How does an antibody grip a surface crowded with arginines? Their charged tips are costly to pull out of water, yet on this mostly helical site they lie among aromatic side chains with quite different needs. The target is an ANR family transcriptional regulator from Pasteurellaceae, and the binder is an antibody Fv.

Target sequence: MCKGRKMEMNYKELSGLAREVERAGDLSYAASVWHKAAGKAKKEANKQWAVRRAAFCERWCGRIEKEKNNDGAVVTTR

Starting Fv: VH: QITLKESGPTLVKPTQTLTLTCTVSGFSLTEYMVHWIRQPPGKALEWLGVIFTKGAKEYNAAFMSRLTITKDNSKNQVVLTMNNMDPVDTATYYCARIDEGVDTFAYWGQGTLVTVSS VL: DIQMTQSPSSLSASVGDRVTITCKASQDIRYFLAWYQQKPGKAPKLLIYDASNRYTGVPDRFSGSGYGTDFTFTISSLQPEDIATYFCQQYFSPPLTFGQGTKLEIK

All structures and binding effects here are computed, and none has been checked by experiment. Each mutant is built on, and compared with, the incumbent, the best design so far. Numbering runs sequentially along each chain. Binder residues are marked heavy-chain or light-chain, and all others belong to the target.

## Heavy-chain D103S

Can serine stand in for heavy-chain Asp103, which forms salt bridges from CDR-H3 to target Arg52 and Arg53? The mutant is predicted to bind far more weakly. It yields no reliable pose to inspect, but losing a negative charge beside these arginines is the likely cost.

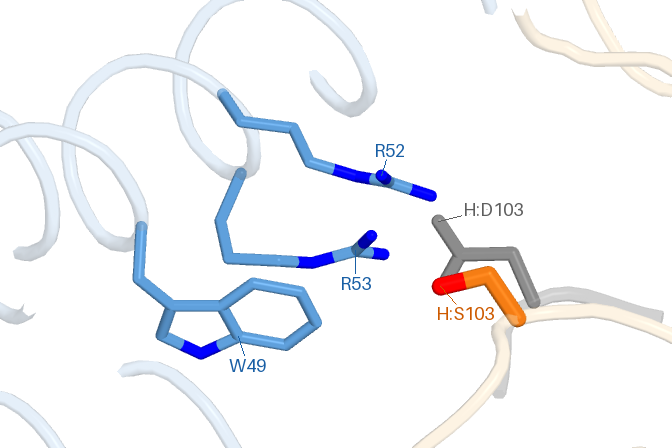
Heavy-chain D103S, overlaid on the earlier pose near Trp49, Arg52 and Arg53, with the old side chain gray, the new one orange and target residues blue. Throughout, dashed lines are the polar contacts of just the one model drawn; the text follows the consensus of the predictions, so the two can differ.

## Heavy-chain F52W

In CDR-H2, heavy-chain Phe52 rests against Arg23, Ala24 and Gly25. What does a larger ring do? Predicted binding tightens, and F52W joins the incumbent. Tryptophan keeps those neighbors and also reaches Leu27 and Trp60, probably burying more nonpolar surface. The pose shifts, taking light-chain Pro95 off Arg63.

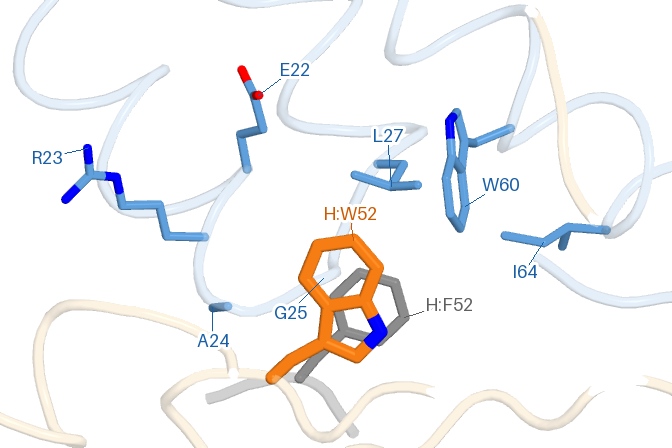
Heavy-chain F52W with target Arg23, Ala24, Gly25, Leu27 and Trp60.

## Heavy-chain M33D

Heavy-chain Met33, in CDR-H1, lies against Arg23. Would aspartate suit that arginine? This mutant is predicted to bind more weakly, so methionine stays. Its pose is too uncertain to read, though a short, charged side chain may give up packing without reaching a partner.

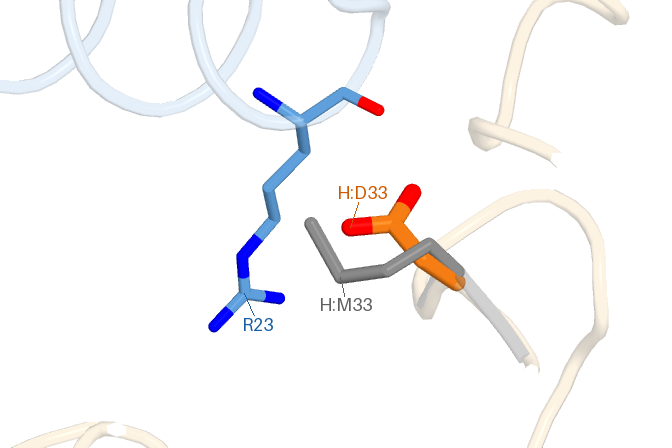
Heavy-chain M33D, overlaid on the earlier pose beside target Arg23.

## Heavy-chain T53P

Heavy-chain Thr53 in CDR-H2 touches Arg23 and hydrogen-bonds to the backbone of Arg23 and Ala24. What happens with proline, which cannot donate a hydrogen bond? The mutant is predicted to bind more tightly and becomes the incumbent.

Proline retains only the packing against Arg23, and the Fv resettles. Heavy-chain Met33 meets Phe56, heavy-chain His35 meets Trp60, and heavy-chain Lys54 pairs with Glu20, while several other contacts with Arg23 disappear. A stiffer loop may favor this arrangement.

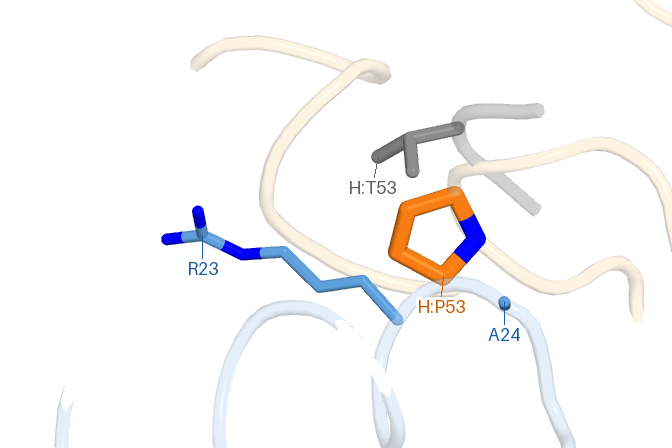
Heavy-chain T53P beside target Arg23 and Ala24.

## Heavy-chain K54W + light-chain P95Y

Besides pairing with Glu20, heavy-chain Lys54 contacts Arg23 and Ala24, while light-chain Pro95 in CDR-L3 now has no consistent partner. What if both become aromatic? Predicted binding is much weaker. The tryptophan lies along Arg23, Ala24 and Gly25 without lysine's salt bridge or backbone hydrogen bond, and the tyrosine only grazes Arg63. Those lost bonds may matter, but so may removing a proline from its loop.

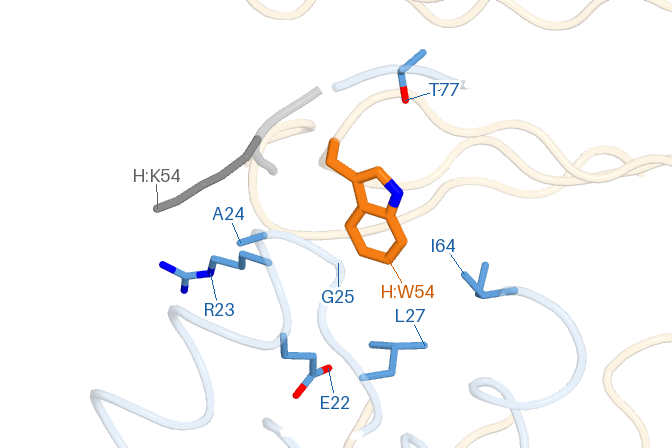
Heavy-chain K54W near target Arg23, Ala24 and Gly25.

## Heavy-chain E31R

Heavy-chain Glu31 in CDR-H1 touches Arg23 and makes a backbone hydrogen bond to Arg19. Does reversing its charge matter? Predicted binding hardly changes, and the incumbent stays. The new arginine still leans on Arg23 despite their like charges, suggesting that charge counts for little here.

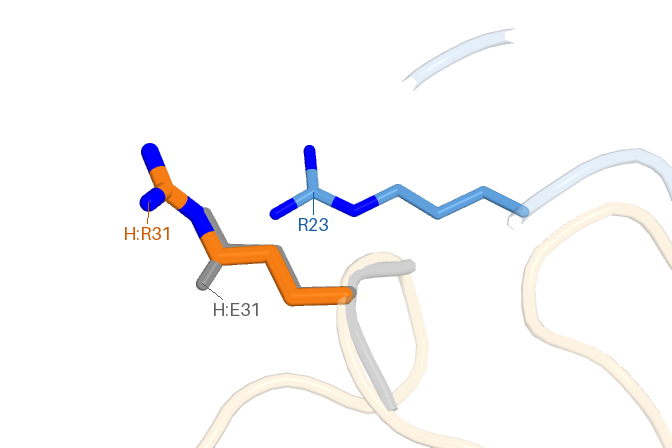
Heavy-chain E31R beside target Arg23, with the old binder overlaid on the new pose.

## Light-chain F32E

Light-chain Phe32 in CDR-L1 sits against Arg59. How does glutamate compare as a partner? The mutant is predicted to bind far more weakly. Glutamate finds no lasting contact, the pose moves, and polar links to Arg19, Arg23 and Arg59 break elsewhere. The ring probably offers Arg59 a flat surface that an opposite charge cannot replace.

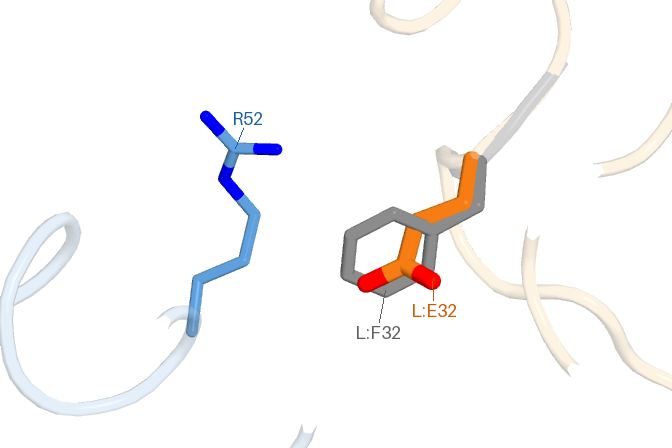
Light-chain F32E near target Arg52, with the old binder overlaid on the new pose.

## Heavy-chain P53E

Heavy-chain Pro53 touches Arg23, so what would an acid do there? Binding is expected to weaken, and proline is retained. Glutamate contacts Arg23 without forming a salt bridge, while heavy-chain Met33 leaves Phe56 and heavy-chain Glu100 loses Arg19. This fits the idea that proline acts through loop shape.

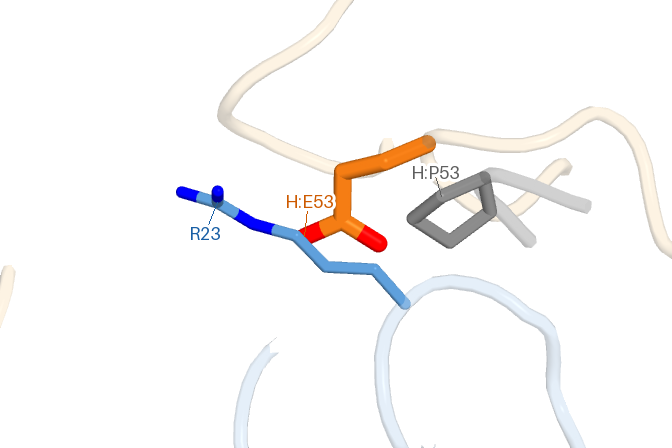
Heavy-chain P53E beside target Arg23.

## Heavy-chain E58Y + light-chain F92N

Heavy-chain Glu58 in CDR-H2 contacts Trp60, and light-chain Phe92 in CDR-L3 holds Arg59 through packing and a backbone hydrogen bond. How do tyrosine and asparagine fare in their places? The mutant is predicted to bind more tightly, and both substitutions carry forward.

Tyrosine spans Trp60 and Arg63, heavy-chain Val50 also reaches Trp60, and asparagine merely brushes Arg59. Fuller packing around Trp60 is a plausible reason, although neither substitution is tested alone.

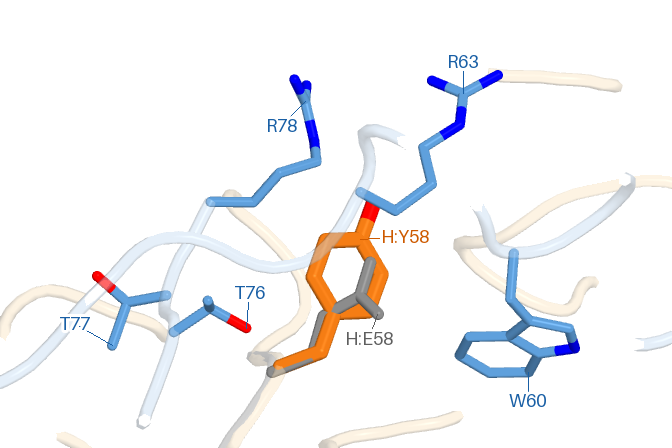
Heavy-chain E58Y near target Trp60 and Arg63, with the old binder overlaid on the new pose.

## Heavy-chain W52I + Y58D

Heavy-chain Trp52 now hydrogen-bonds to the Glu22 backbone and touches Arg23, Gly25, Leu27, Trp60 and Ile64, while heavy-chain Tyr58 covers Trp60 and Arg63. What if isoleucine and aspartate replace these rings? Predicted binding is about the same, and neither is adopted. In a shifted pose, isoleucine touches only Ile64, but aspartate adds a salt bridge to Arg63. New polar contacts may offset the lost packing.

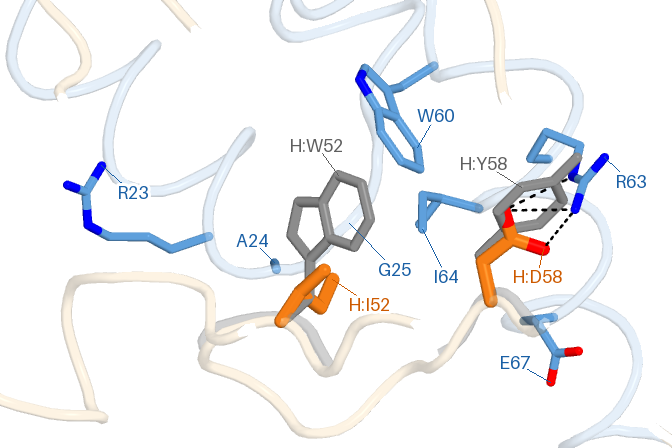
Heavy-chain W52I + Y58D with target Arg23, Trp60, Arg63 and Ile64.

## Heavy-chain G55D

Heavy-chain Gly55 in CDR-H2 has no stable contact with the target. Does adding an acid change anything? Computed binding stays level, so glycine remains. Aspartate finds no steady partner either, which probably explains the indifference.

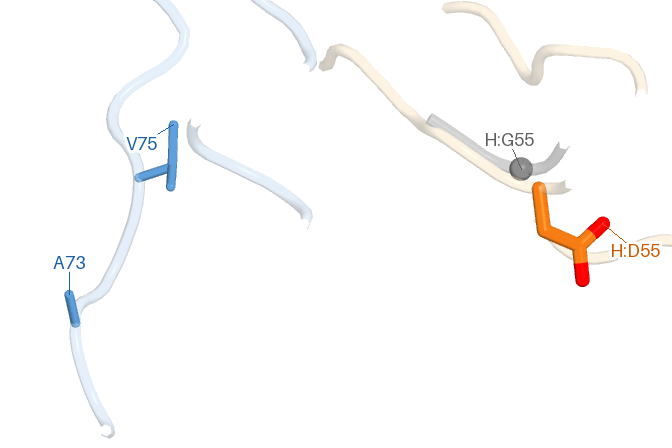
Heavy-chain G55D with target Ala73 and Val75.

## Heavy-chain G101E

Heavy-chain Gly101 in CDR-H3 hydrogen-bonds to Arg52 through its backbone. Is there room for glutamate? The mutant is predicted to bind about as tightly as the incumbent, which stays. The backbone bond survives and the side chain reaches Trp49, apparently for little net gain.

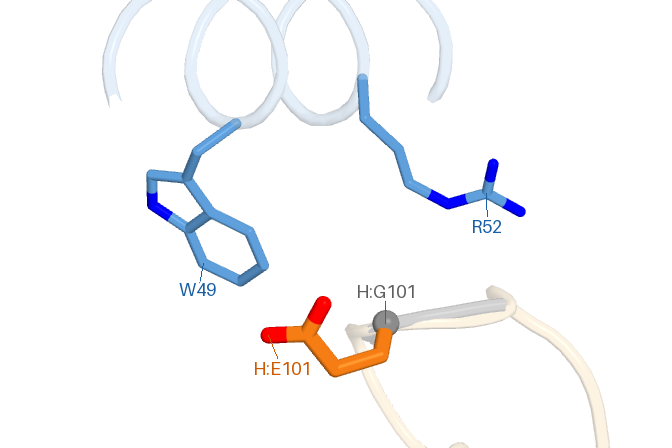
Heavy-chain G101E beside target Trp49 and Arg52.

## Heavy-chain K57M

Heavy-chain Lys57 in CDR-H2 skims Ile64 and the target's tail from Val75 to Thr77. Would methionine behave differently? Predicted binding is essentially unchanged, and lysine is kept. Methionine only brushes Ala73, Val74 and Val75, so neither side chain seems to contribute much.

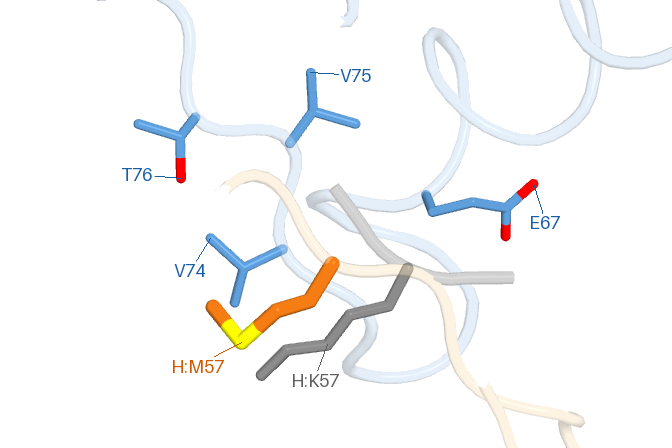
Heavy-chain K57M near target Val74, Val75 and Thr76.

## Heavy-chain E31L

In the current incumbent, heavy-chain Glu31 has a salt bridge to Arg23 alongside its backbone bond to Arg19. What does leucine do here? Modeled binding holds steady, and the incumbent stands. Leucine simply rests on Arg23. With acidic, basic and nonpolar residues all faring alike, the salt bridge looks dispensable.

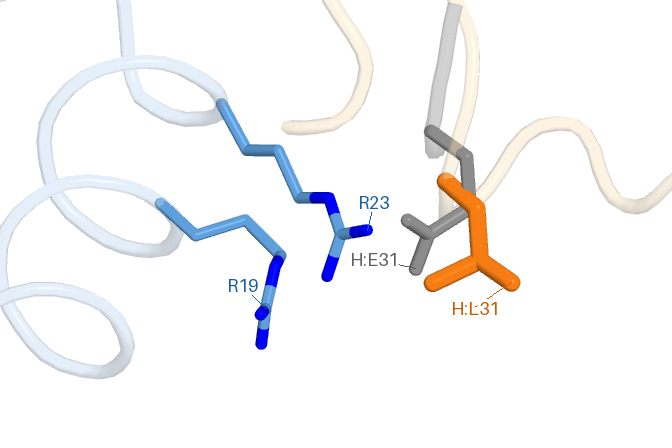
Heavy-chain E31L with target Arg19 and Arg23.

## Light-chain Y91R + L96Q

In CDR-L3, light-chain Tyr91 makes a backbone hydrogen bond to Arg59, and light-chain Leu96 presses against Trp60. Can arginine and glutamine take over? The prediction is much weaker binding. The new arginine sits near Arg52, glutamine puts a polar group against Trp60, and the salt bridge to Glu20 is lost. Charge repulsion and poorer nonpolar packing could each contribute.

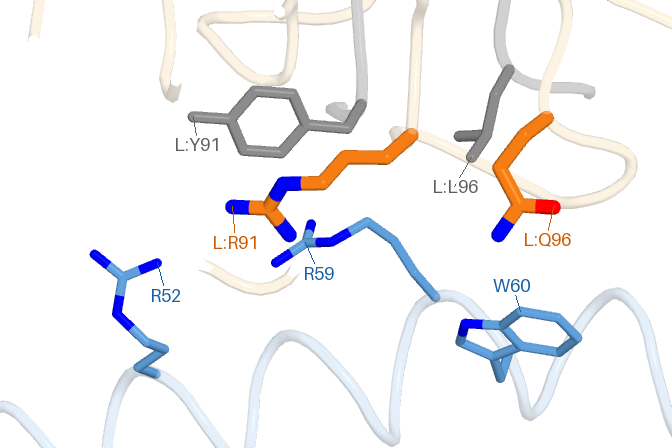
Light-chain Y91R + L96Q with target Arg52, Arg59 and Trp60.

## Heavy-chain Y58L

Does heavy-chain Tyr58 need its ring against Trp60 and Arg63, or will leucine serve? Predicted binding is comparable, and tyrosine stays. Leucine keeps Trp60 and trades Arg63 for Ile64 and Thr76. Every residue tried here touches Trp60, and an aromatic ring appears optional.

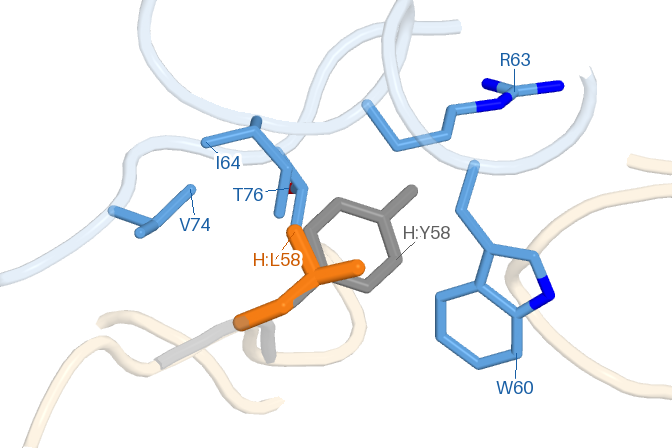
Heavy-chain Y58L near target Trp60, Arg63, Ile64 and Thr76, with the old binder overlaid on the new pose.

## Heavy-chain D103T

Heavy-chain Asp103 still bridges Arg52 and Arg53 and now touches Phe56. How does threonine fare? This mutant is predicted to bind far more weakly. Threonine keeps the Phe56 contact and hydrogen-bonds to Arg59, but the salt bridges vanish. Together with the serine result, this suggests that a hydroxyl cannot replace the charge.

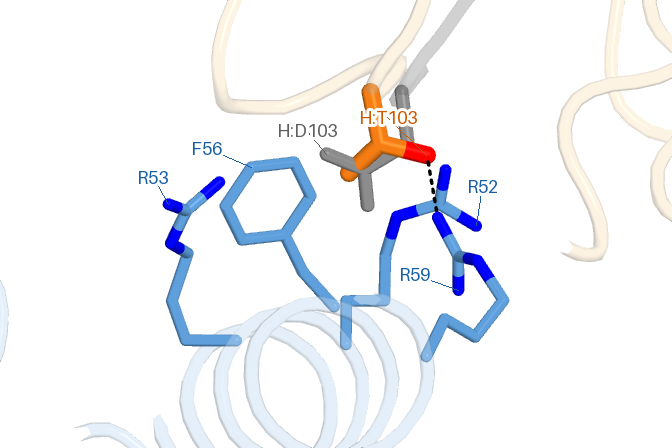
Heavy-chain D103T with target Arg52, Arg53, Phe56 and Arg59.

## What the target asks of a binder

The best design carries heavy-chain F52W + T53P + E58Y and light-chain F92N. It is predicted to bind far more tightly than the start, with moderate confidence in the modeled interface.

Final Fv: VH: QITLKESGPTLVKPTQTLTLTCTVSGFSLTEYMVHWIRQPPGKALEWLGVIWPKGAKYYNAAFMSRLTITKDNSKNQVVLTMNNMDPVDTATYYCARIDEGVDTFAYWGQGTLVTVSS VL: DIQMTQSPSSLSASVGDRVTITCKASQDIRYFLAWYQQKPGKAPKLLIYDASNRYTGVPDRFSGSGYGTDFTFTISSLQPEDIATYFCQQYNSPPLTFGQGTKLEIK

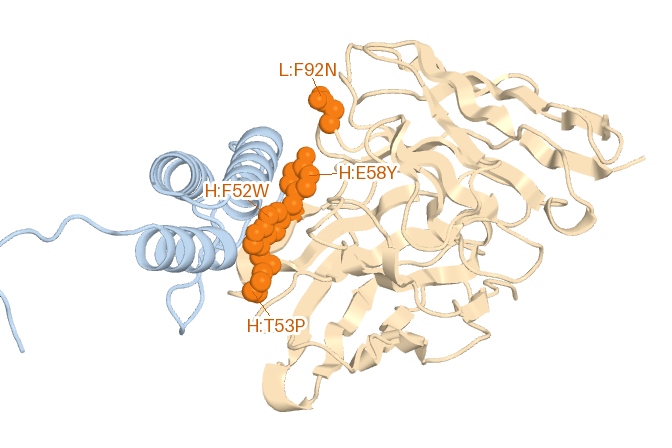
The final complex, with the target pale blue, the binder pale orange and side chains that differ from the start as orange spheres.

The predictions favor a negative charge at heavy-chain position 103, facing Arg52 and Arg53, and an aromatic ring at light-chain position 32 against Arg59. They also favor largely nonpolar packing around Trp60, supplied in part by heavy-chain Trp52 and Tyr58 and light-chain Leu96. There is latitude here: leucine serves at heavy-chain position 58, as does aspartate when paired with heavy-chain Ile52. Proline is preferred at heavy-chain position 53, probably for the loop shape it sets.

Heavy-chain positions 31, 55, 57 and 101 tolerate the substitutions tried without predicted gain. Heavy-chain Lys54 and light-chain Tyr91, Pro95 and Leu96 are safer left alone, though that evidence comes only from paired substitutions.

Above all, the predictions argue against adding acids simply because arginines are near. At heavy-chain positions 33 and 53 and light-chain position 32, they favor an uncharged side chain that fits the surface.